Interviewer: The target is the RRM domain of human ELAV-like protein 1: WCIFIYNLGQDADEGILWQMFGPFGAVTNVKVIRDFNTNKCKGFGFVTMTNYEEAAMAIASLNGYRLGDKILQVSFKTN

The starting nanobody, numbered sequentially along its chain, is: EVQLVESGGGVVQPGGSLRLSCVASRIDFSSHFMAWYRQTPGNQRDWLATINTKGRTGYADSVKGRFTVSRDNAKNTVYLQMNSLRPEDTALYYCRDLKDLYWGQGTLVTVSS

The predicted pose of the binder on its target:
């Protein structure tokens, strides 16, 4: 189950995604999307979880959570 | 001003236990995810555990089963119970606020015979 995270700060890394999603269950992959030239986060990333109910709980808990100066938007990735 | 103050570090023998505390001030603590990290000289800070606002917890594989993170929102405190300590657990231990992204100053844990 792929989760989309929007409104990450420019200094976000994969570590913060592991650390915030870990409490909800089994995370298999994380990815922060970066600008090629600056290597800074473009404001979004992805988290993959194996269990639907754990992923839904993560979304419910993290959507609207303030991380630094930004409020996260967290949802299932659309097809 | 927001401050995170760790305590409870010290010297302990292998196989021993310690309980670390981190007291937060001037934040709405109950709405913050809290985490523990550790650092050895010359290395980056390693994530150990996170506790969310509802008390759900996640752990790094290296400490799973030995360390337990907990919180007491009435005291603005997050704890790290460390059991079955090993010499490789020797490090400076930090708490972190995963909302405002503050770090504490650290508390030293030394595990040696």
């Amino acid at each position: 189950w792929c989760i989309f995270i929007y409104n990450l700060g420019q200094d976000a890394d994969e570590g913060i995604l592991w650390q915030m999603f870990g409490p909800f269950g089994a995370v298999t992959n994380v990815k922060v999307i970066r600008d090629f030239n600056t290597n800074k986060c473009k404001g979004f990333g992805f988290v993959t979880m194996t269990n639907y109910e754990e992923a839904a709980m993560a979304i419910a808990s993290l959507n609207g959570y303030r991380l630094g100066d930004k409020i996260l938007q967290v949802s299932f990735k659309t097809n | 001003e927001v401050q995170l103050v760790e305590s409870g570090g010290g010297v302990v023998q292998p196989g021993g236990s310690l309980r670390l505390s981190c007291v937060a001030s001037r934040i709405d603590f109950s709405s913050h995810f809290m985490a523990w990290y550790r650092q050895t000289p010359g290395n980056q800070r390693d994530w150990l555990a996170t506790i969310n606002t509802k008390g759900r917890t996640g752990y790094a594989d290296s400490v799973k089963g030995r360390f337990t993170v907990s919180r007491d929102n009435a005291k603005n405190t997050v704890y790290l119970q460390m059991n079955s300590l090993r010499p490789e657990d020797t490090a400076l231990y930090y708490c972190r606020d995963l909302k405002d992204l503050y770090w504490g100053q650290g508390t030293l844990v030394t595990v040696s015979s």

Designer: All structures here come from models, and every effect on binding is predicted from them rather than measured.

Interviewer: The first candidate changes K to Q at position 99, in the binder's CDR3. What happens?

Designer: The lysine rests against the target's Y65 and R66, with a backbone-to-backbone hydrogen bond to G68. With glutamine, computed binding falls far below that of the starting design, our reference. No reliable pose emerges, so there are no contacts to explain the drop.

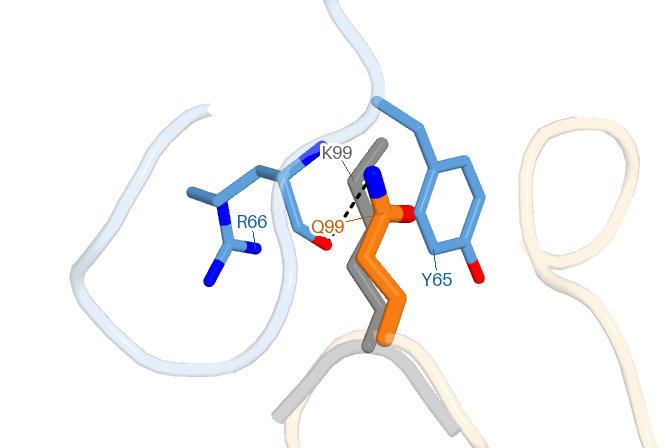
K to Q at binder position 99 beside target Y65 and R66, with the old side chain gray, the new one orange and target residues blue. Each close-up shows one of several predicted models, with close polar atoms joined by dashes; the text follows the consensus of the predictions, so the two can differ.

Interviewer: And K to N at position 99?

Designer: This replaces the same lysine against Y65 and R66, and it also scores far below the reference. The placement is again uncertain. A polar amide may be a poor match for this spot beside the tyrosine ring.

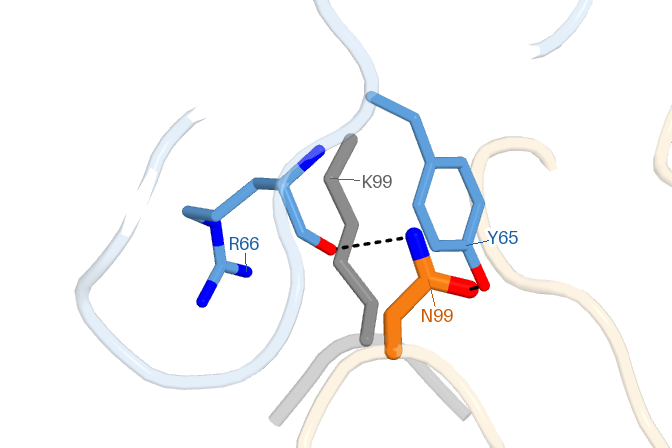
K to N at position 99, with target Y65 and R66.

Interviewer: What about T to S at position 50, in CDR2?

Designer: The threonine hydrogen-bonds to the backbone of target Q19 and nestles against Q19 and P23. Predicted affinity decreases sharply, and the model cannot settle on a pose. Serine keeps the hydroxyl, so the missing methyl group may matter for filling space or orienting that bond.

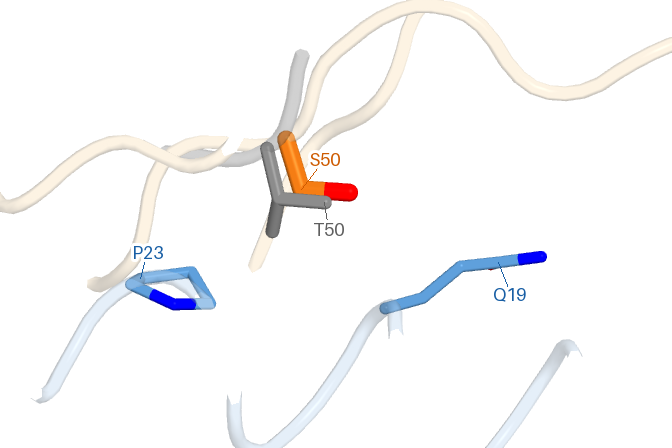
T to S at position 50, with target Q19 and P23.

Interviewer: How does L to M at position 98 fare?

Designer: This CDR3 leucine lies on target M20, and its backbone hydrogen-bonds to Y65. The modelled interface improves, making this the reference. Methionine keeps both interactions, although binder L101 loses touch with target L67. The contacts don't explain the gain, but a flexible, unbranched chain may fit M20 more comfortably.

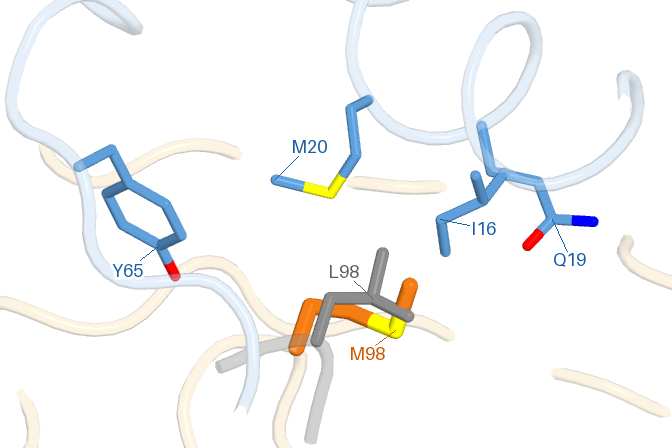
L to M at position 98, with target I16, Q19, M20 and Y65.

Interviewer: Next come S to N at position 31 and N to Q at position 52, together.

Designer: S31, in CDR1, grazes target Y65, while N52, in CDR2, brushes P23, F24 and S61. Computed binding goes down, so neither is kept. N31 remains peripheral, but Q52 presses on P23 and F24. Binder T50 and M98 gain contacts with Q19, while Y37 loses its hold on Q19 and F33 loses F24. The longer glutamine may crowd the site, though the two mutations can't be separated.

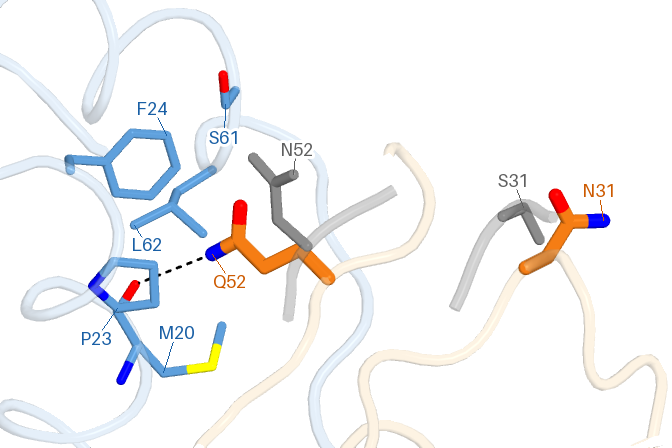
N to Q at position 52 and S to N at position 31, with target M20, P23, F24, S61 and L62.

Interviewer: What of K to D at position 54 with K to A at position 99?

Designer: K54, in CDR2, has no consistent target contact, and K99 still meets Y65, R66 and G68. Predicted affinity increases, and both mutations enter the reference. D54 only skims S61. A99 gives up R66, but keeps the Y65 packing and the G68 bond, and adds a backbone hydrogen bond to Y65. A small side chain may let the backbone settle closer, and removing positive charge near R66 could help. Neither mutation can be credited alone.

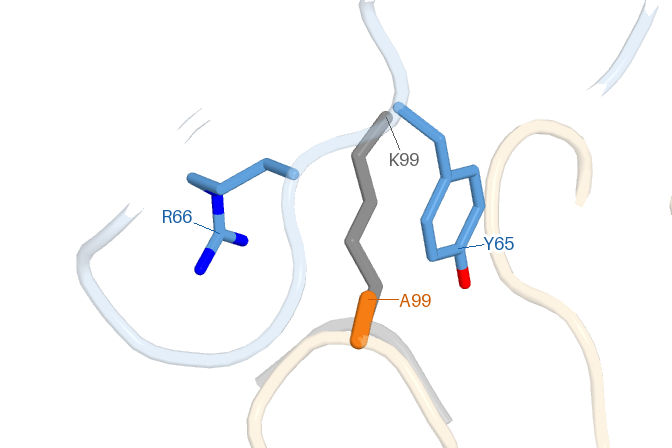
K to A at position 99, with target Y65 and R66.

Interviewer: And N to L at position 52?

Designer: The asparagine now lightly touches target F24 and S61. The leucine candidate scores below the reference. It packs against P23 and F24, but binder F33 loses F24 and M98 loses M20. As with glutamine, extra bulk here seems to displace more useful contacts.

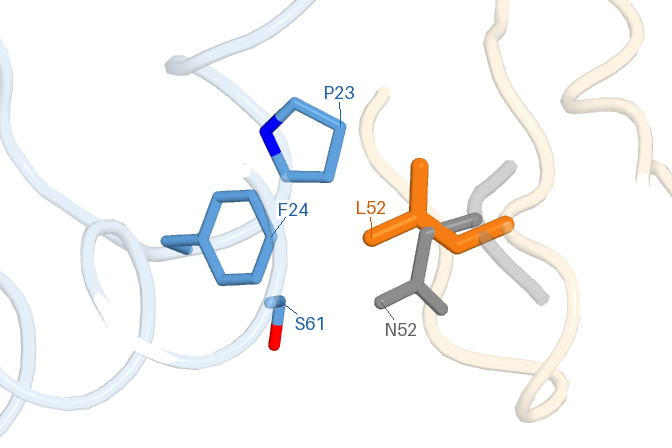
N to L at position 52, with target P23, F24 and S61.

Interviewer: What does T to M at position 57 do?

Designer: This CDR2 threonine sits at the fringe of target G22 and P23. Computed binding is essentially unchanged, and the reference stays. Methionine makes the same faint contacts, so its added length probably finds little to grip.

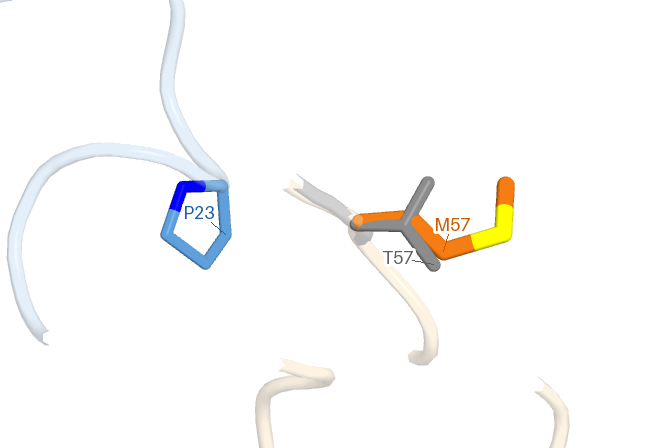
T to M at binder position 57, with target P23.

Interviewer: Next door, there is R to I at position 56.

Designer: The arginine lies across the target's P23, F24 and M57. The modelled interface deteriorates with isoleucine. It touches the same residues, so the contacts don't account for the loss. Arginine's long, flexible chain may cover that surface better than a short, branched one.

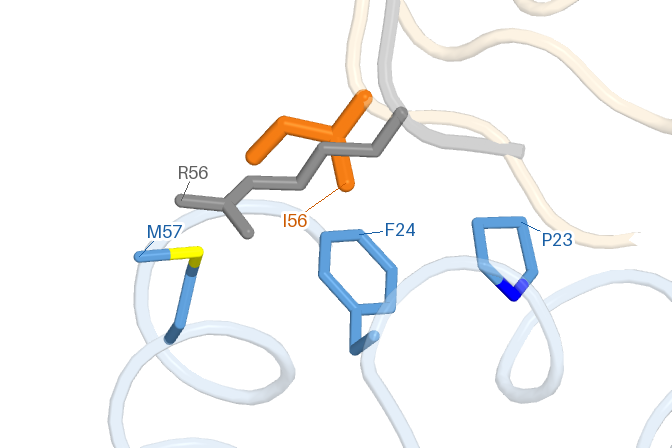
R to I at position 56, with target P23, F24 and M57.

Interviewer: How about D to Q at position 100, in CDR3?

Designer: The aspartate forms a salt bridge with target R66. Predicted affinity decreases steeply. Neutral glutamine hardly reaches the arginine, and losing the charge pair is the likely cause.

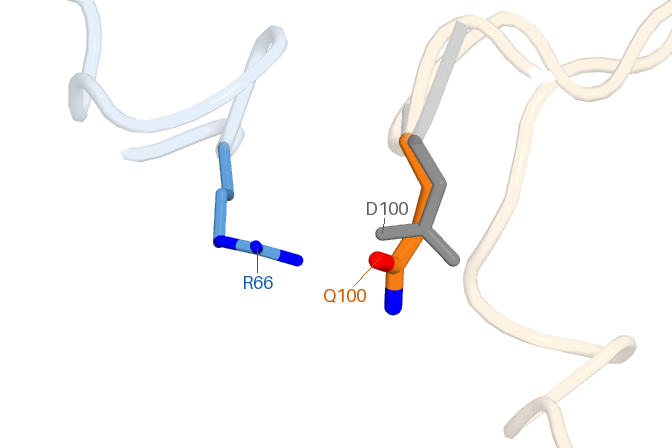
D to Q at position 100, with target R66.

Interviewer: What happens with F to K at position 33 plus A to T at position 99?

Designer: F33, in CDR1, sits among target M20, F24, L62 and Y65, with a backbone hydrogen bond to Y65. A99 touches Y65 and bonds through its backbone to Y65 and G68. The pair scores far below the reference and yields no dependable pose. A charge in that hydrophobic patch is plausibly costly, and branched threonine may disturb the backbone bonds. Either or both could be responsible.

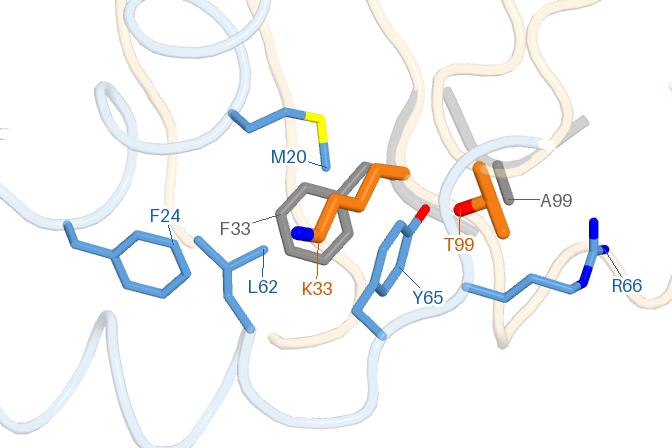
F to K at position 33 and A to T at position 99, laid onto the earlier design's pose, with target M20, F24, L62, Y65 and R66.

Interviewer: And N to S at position 52?

Designer: The asparagine has only its glancing contacts with target F24 and S61. Computed binding goes up, and serine joins the reference. It merely brushes F24, so no new contact explains the gain. Given the glutamine and leucine results, a smaller residue probably leaves its neighbours room to pack.

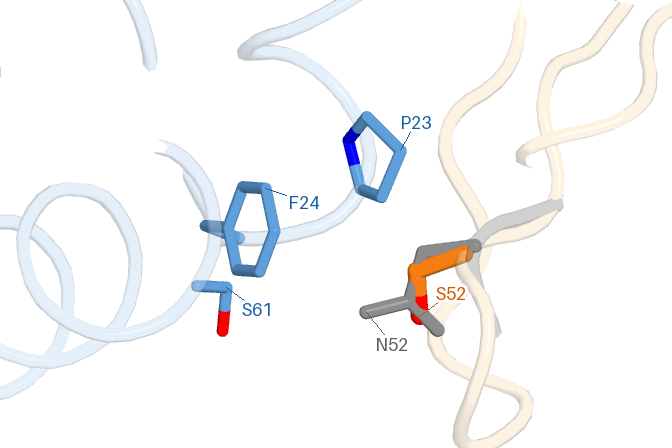
N to S at position 52, with target P23, F24 and S61.

Interviewer: What about S to T at position 31?

Designer: The serine just skirts target Y65. Predicted affinity holds about level, and the mutation is not adopted. Threonine is equally remote, which suggests its extra methyl has nothing to engage.

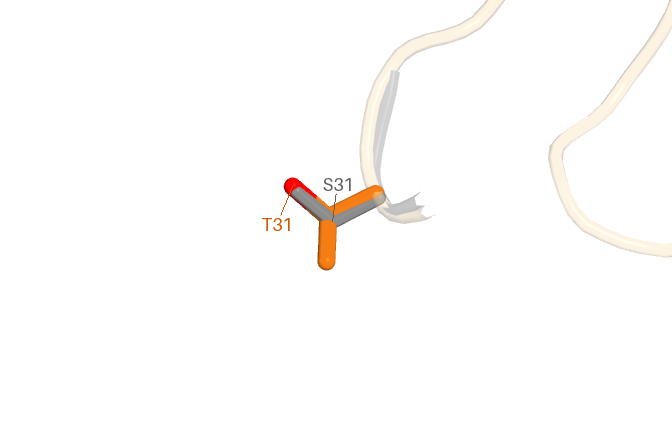
S to T at position 31, with no target residue close enough to be drawn.

Interviewer: Then T to W at position 50?

Designer: That threonine still bonds to the target's Q19 backbone and fits against Q19 and P23. The modelled interface deteriorates severely, with no trustworthy pose. Tryptophan lacks the hydroxyl and is probably too large. Since serine also fares poorly, this site appears to need a close match in shape.

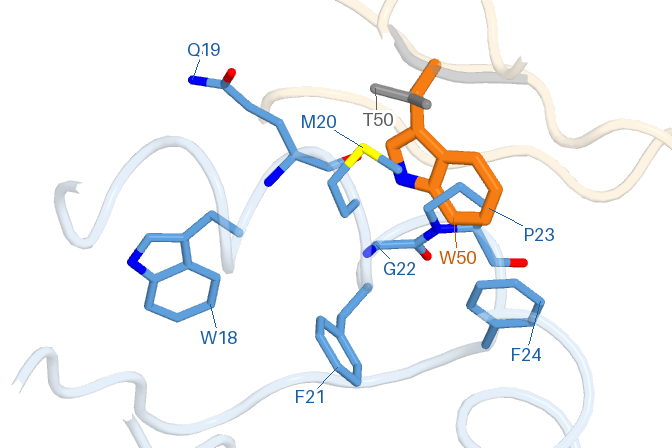
T to W at position 50, laid onto the earlier design's pose, with target residues W18 through F24.

Interviewer: How do T to V at position 57 and G to W at position 58 fare together?

Designer: Both original CDR2 residues make only slight contact with target G22 and P23. Computed binding goes down a long way. V57 grazes P23 and W58 leans on G22 and P23, but binder Y37 stops packing against Q19, and R56 loses the target's M57. The large ring may push the binder out of position, although valine's share is unknown.

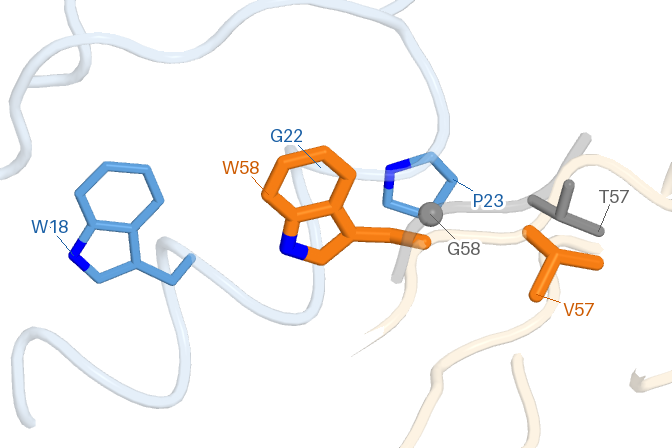
G to W at position 58 and T to V at position 57, with target W18, G22 and P23.

Interviewer: And L to I at position 101?

Designer: This CDR3 leucine rests on target G68. Isoleucine scores below it, and only grazes L67 and G68. Branching nearer the backbone may keep it from lying as snugly on that loop.

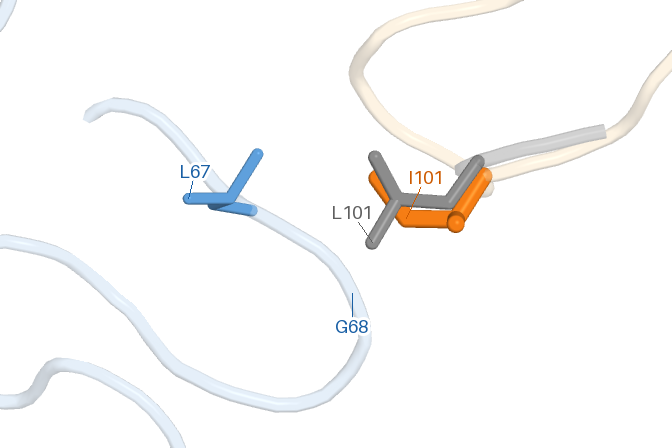
L to I at position 101, with target L67 and G68.

Interviewer: What does D to E at position 100 do?

Designer: The aspartate is paired with target R66. Predicted affinity stays much the same, so the reference keeps aspartate. Glutamate preserves the salt bridge. Set beside glutamine, this suggests that charge matters more than length.

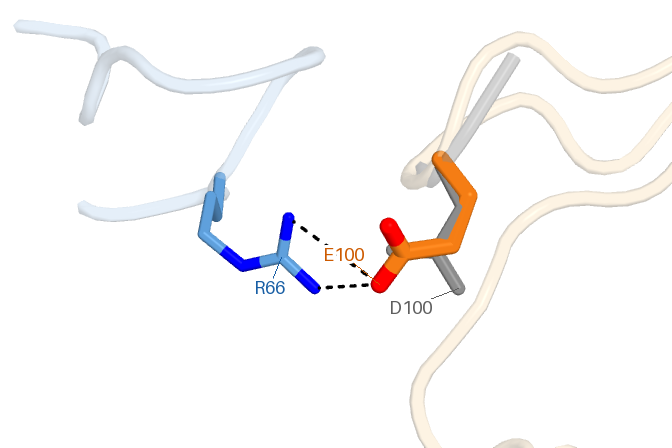
D to E at position 100, with target R66.

Interviewer: What about T to M at position 57, now with S52 in place?

Designer: The threonine still only skims target G22 and P23. The candidate scores on a par with the reference and is not carried forward. Methionine again makes only those marginal contacts, consistent with a position at the rim.

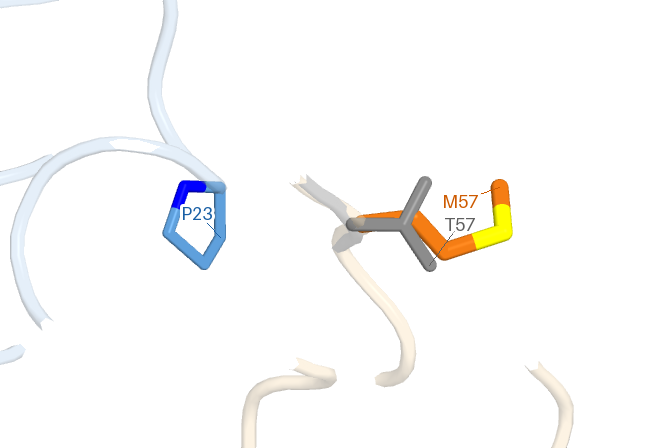
T to M at binder position 57 in the S52 design, with target P23.

Interviewer: And S to K at position 52?

Designer: The serine lightly touches target F24. Computed binding drops heavily. The binder adopts a different pose, where lysine contacts target E54 and forms a salt bridge with it. The long, charged chain probably doesn't fit the original arrangement, and the new charge pair seems not to compensate.

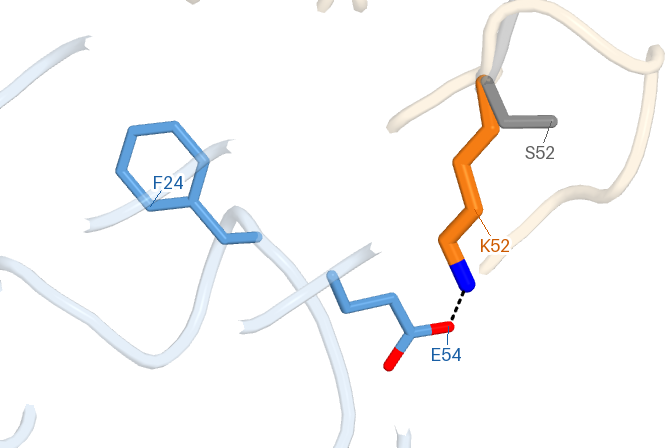
S to K at position 52, with the old binder laid onto the new pose and target F24 and E54 drawn.

Interviewer: Which design is best overall?

Designer: It carries L to M at position 98, K to D at position 54, K to A at position 99 and N to S at position 52. It scores far above the start, with a confidently predicted interface.

Its sequence is: EVQLVESGGGVVQPGGSLRLSCVASRIDFSSHFMAWYRQTPGNQRDWLATISTDGRTGYADSVKGRFTVSRDNAKNTVYLQMNSLRPEDTALYYCRDMADLYWGQGTLVTVSS

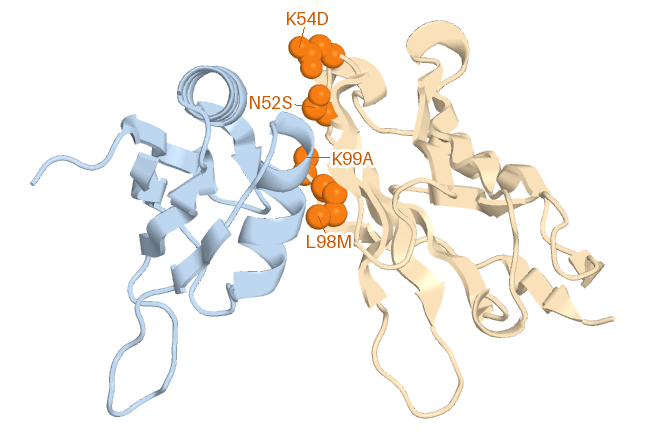
The final complex, with the target pale blue, the binder pale orange and side chains that differ from the start as orange spheres.

Interviewer: So what does this target want from a binder?

Designer: The predictions favor hydrophobic cover for its helical face. Binder F33 sits among M20, F24, L62 and Y65, a flexible methionine at 98 meets M20, and the long R56 spans P23, F24 and the target's M57. Target Q19 is held by T50 and by framework Y37 and W47, though those two are never varied.

Along the target's Y65 to G68 stretch, the models favor backbone hydrogen bonds from binder positions 98 and 99, an acid at 100 for R66, and leucine at 101. Alanine suits 99, with the caveat that it arrives together with D54. Position 52 does best small, while 31 and 57 tolerate the single mutations tried.

The predictions argue against amides at 99, a neutral amide at 100, resizing T50, isoleucine at 56 or 101, and bulk at 52. Lysine at 33 and tryptophan at 58 also look risky, though each appears only in a pair. Added contacts deserve caution here when they come at the expense of those already holding Q19, M20 and F24.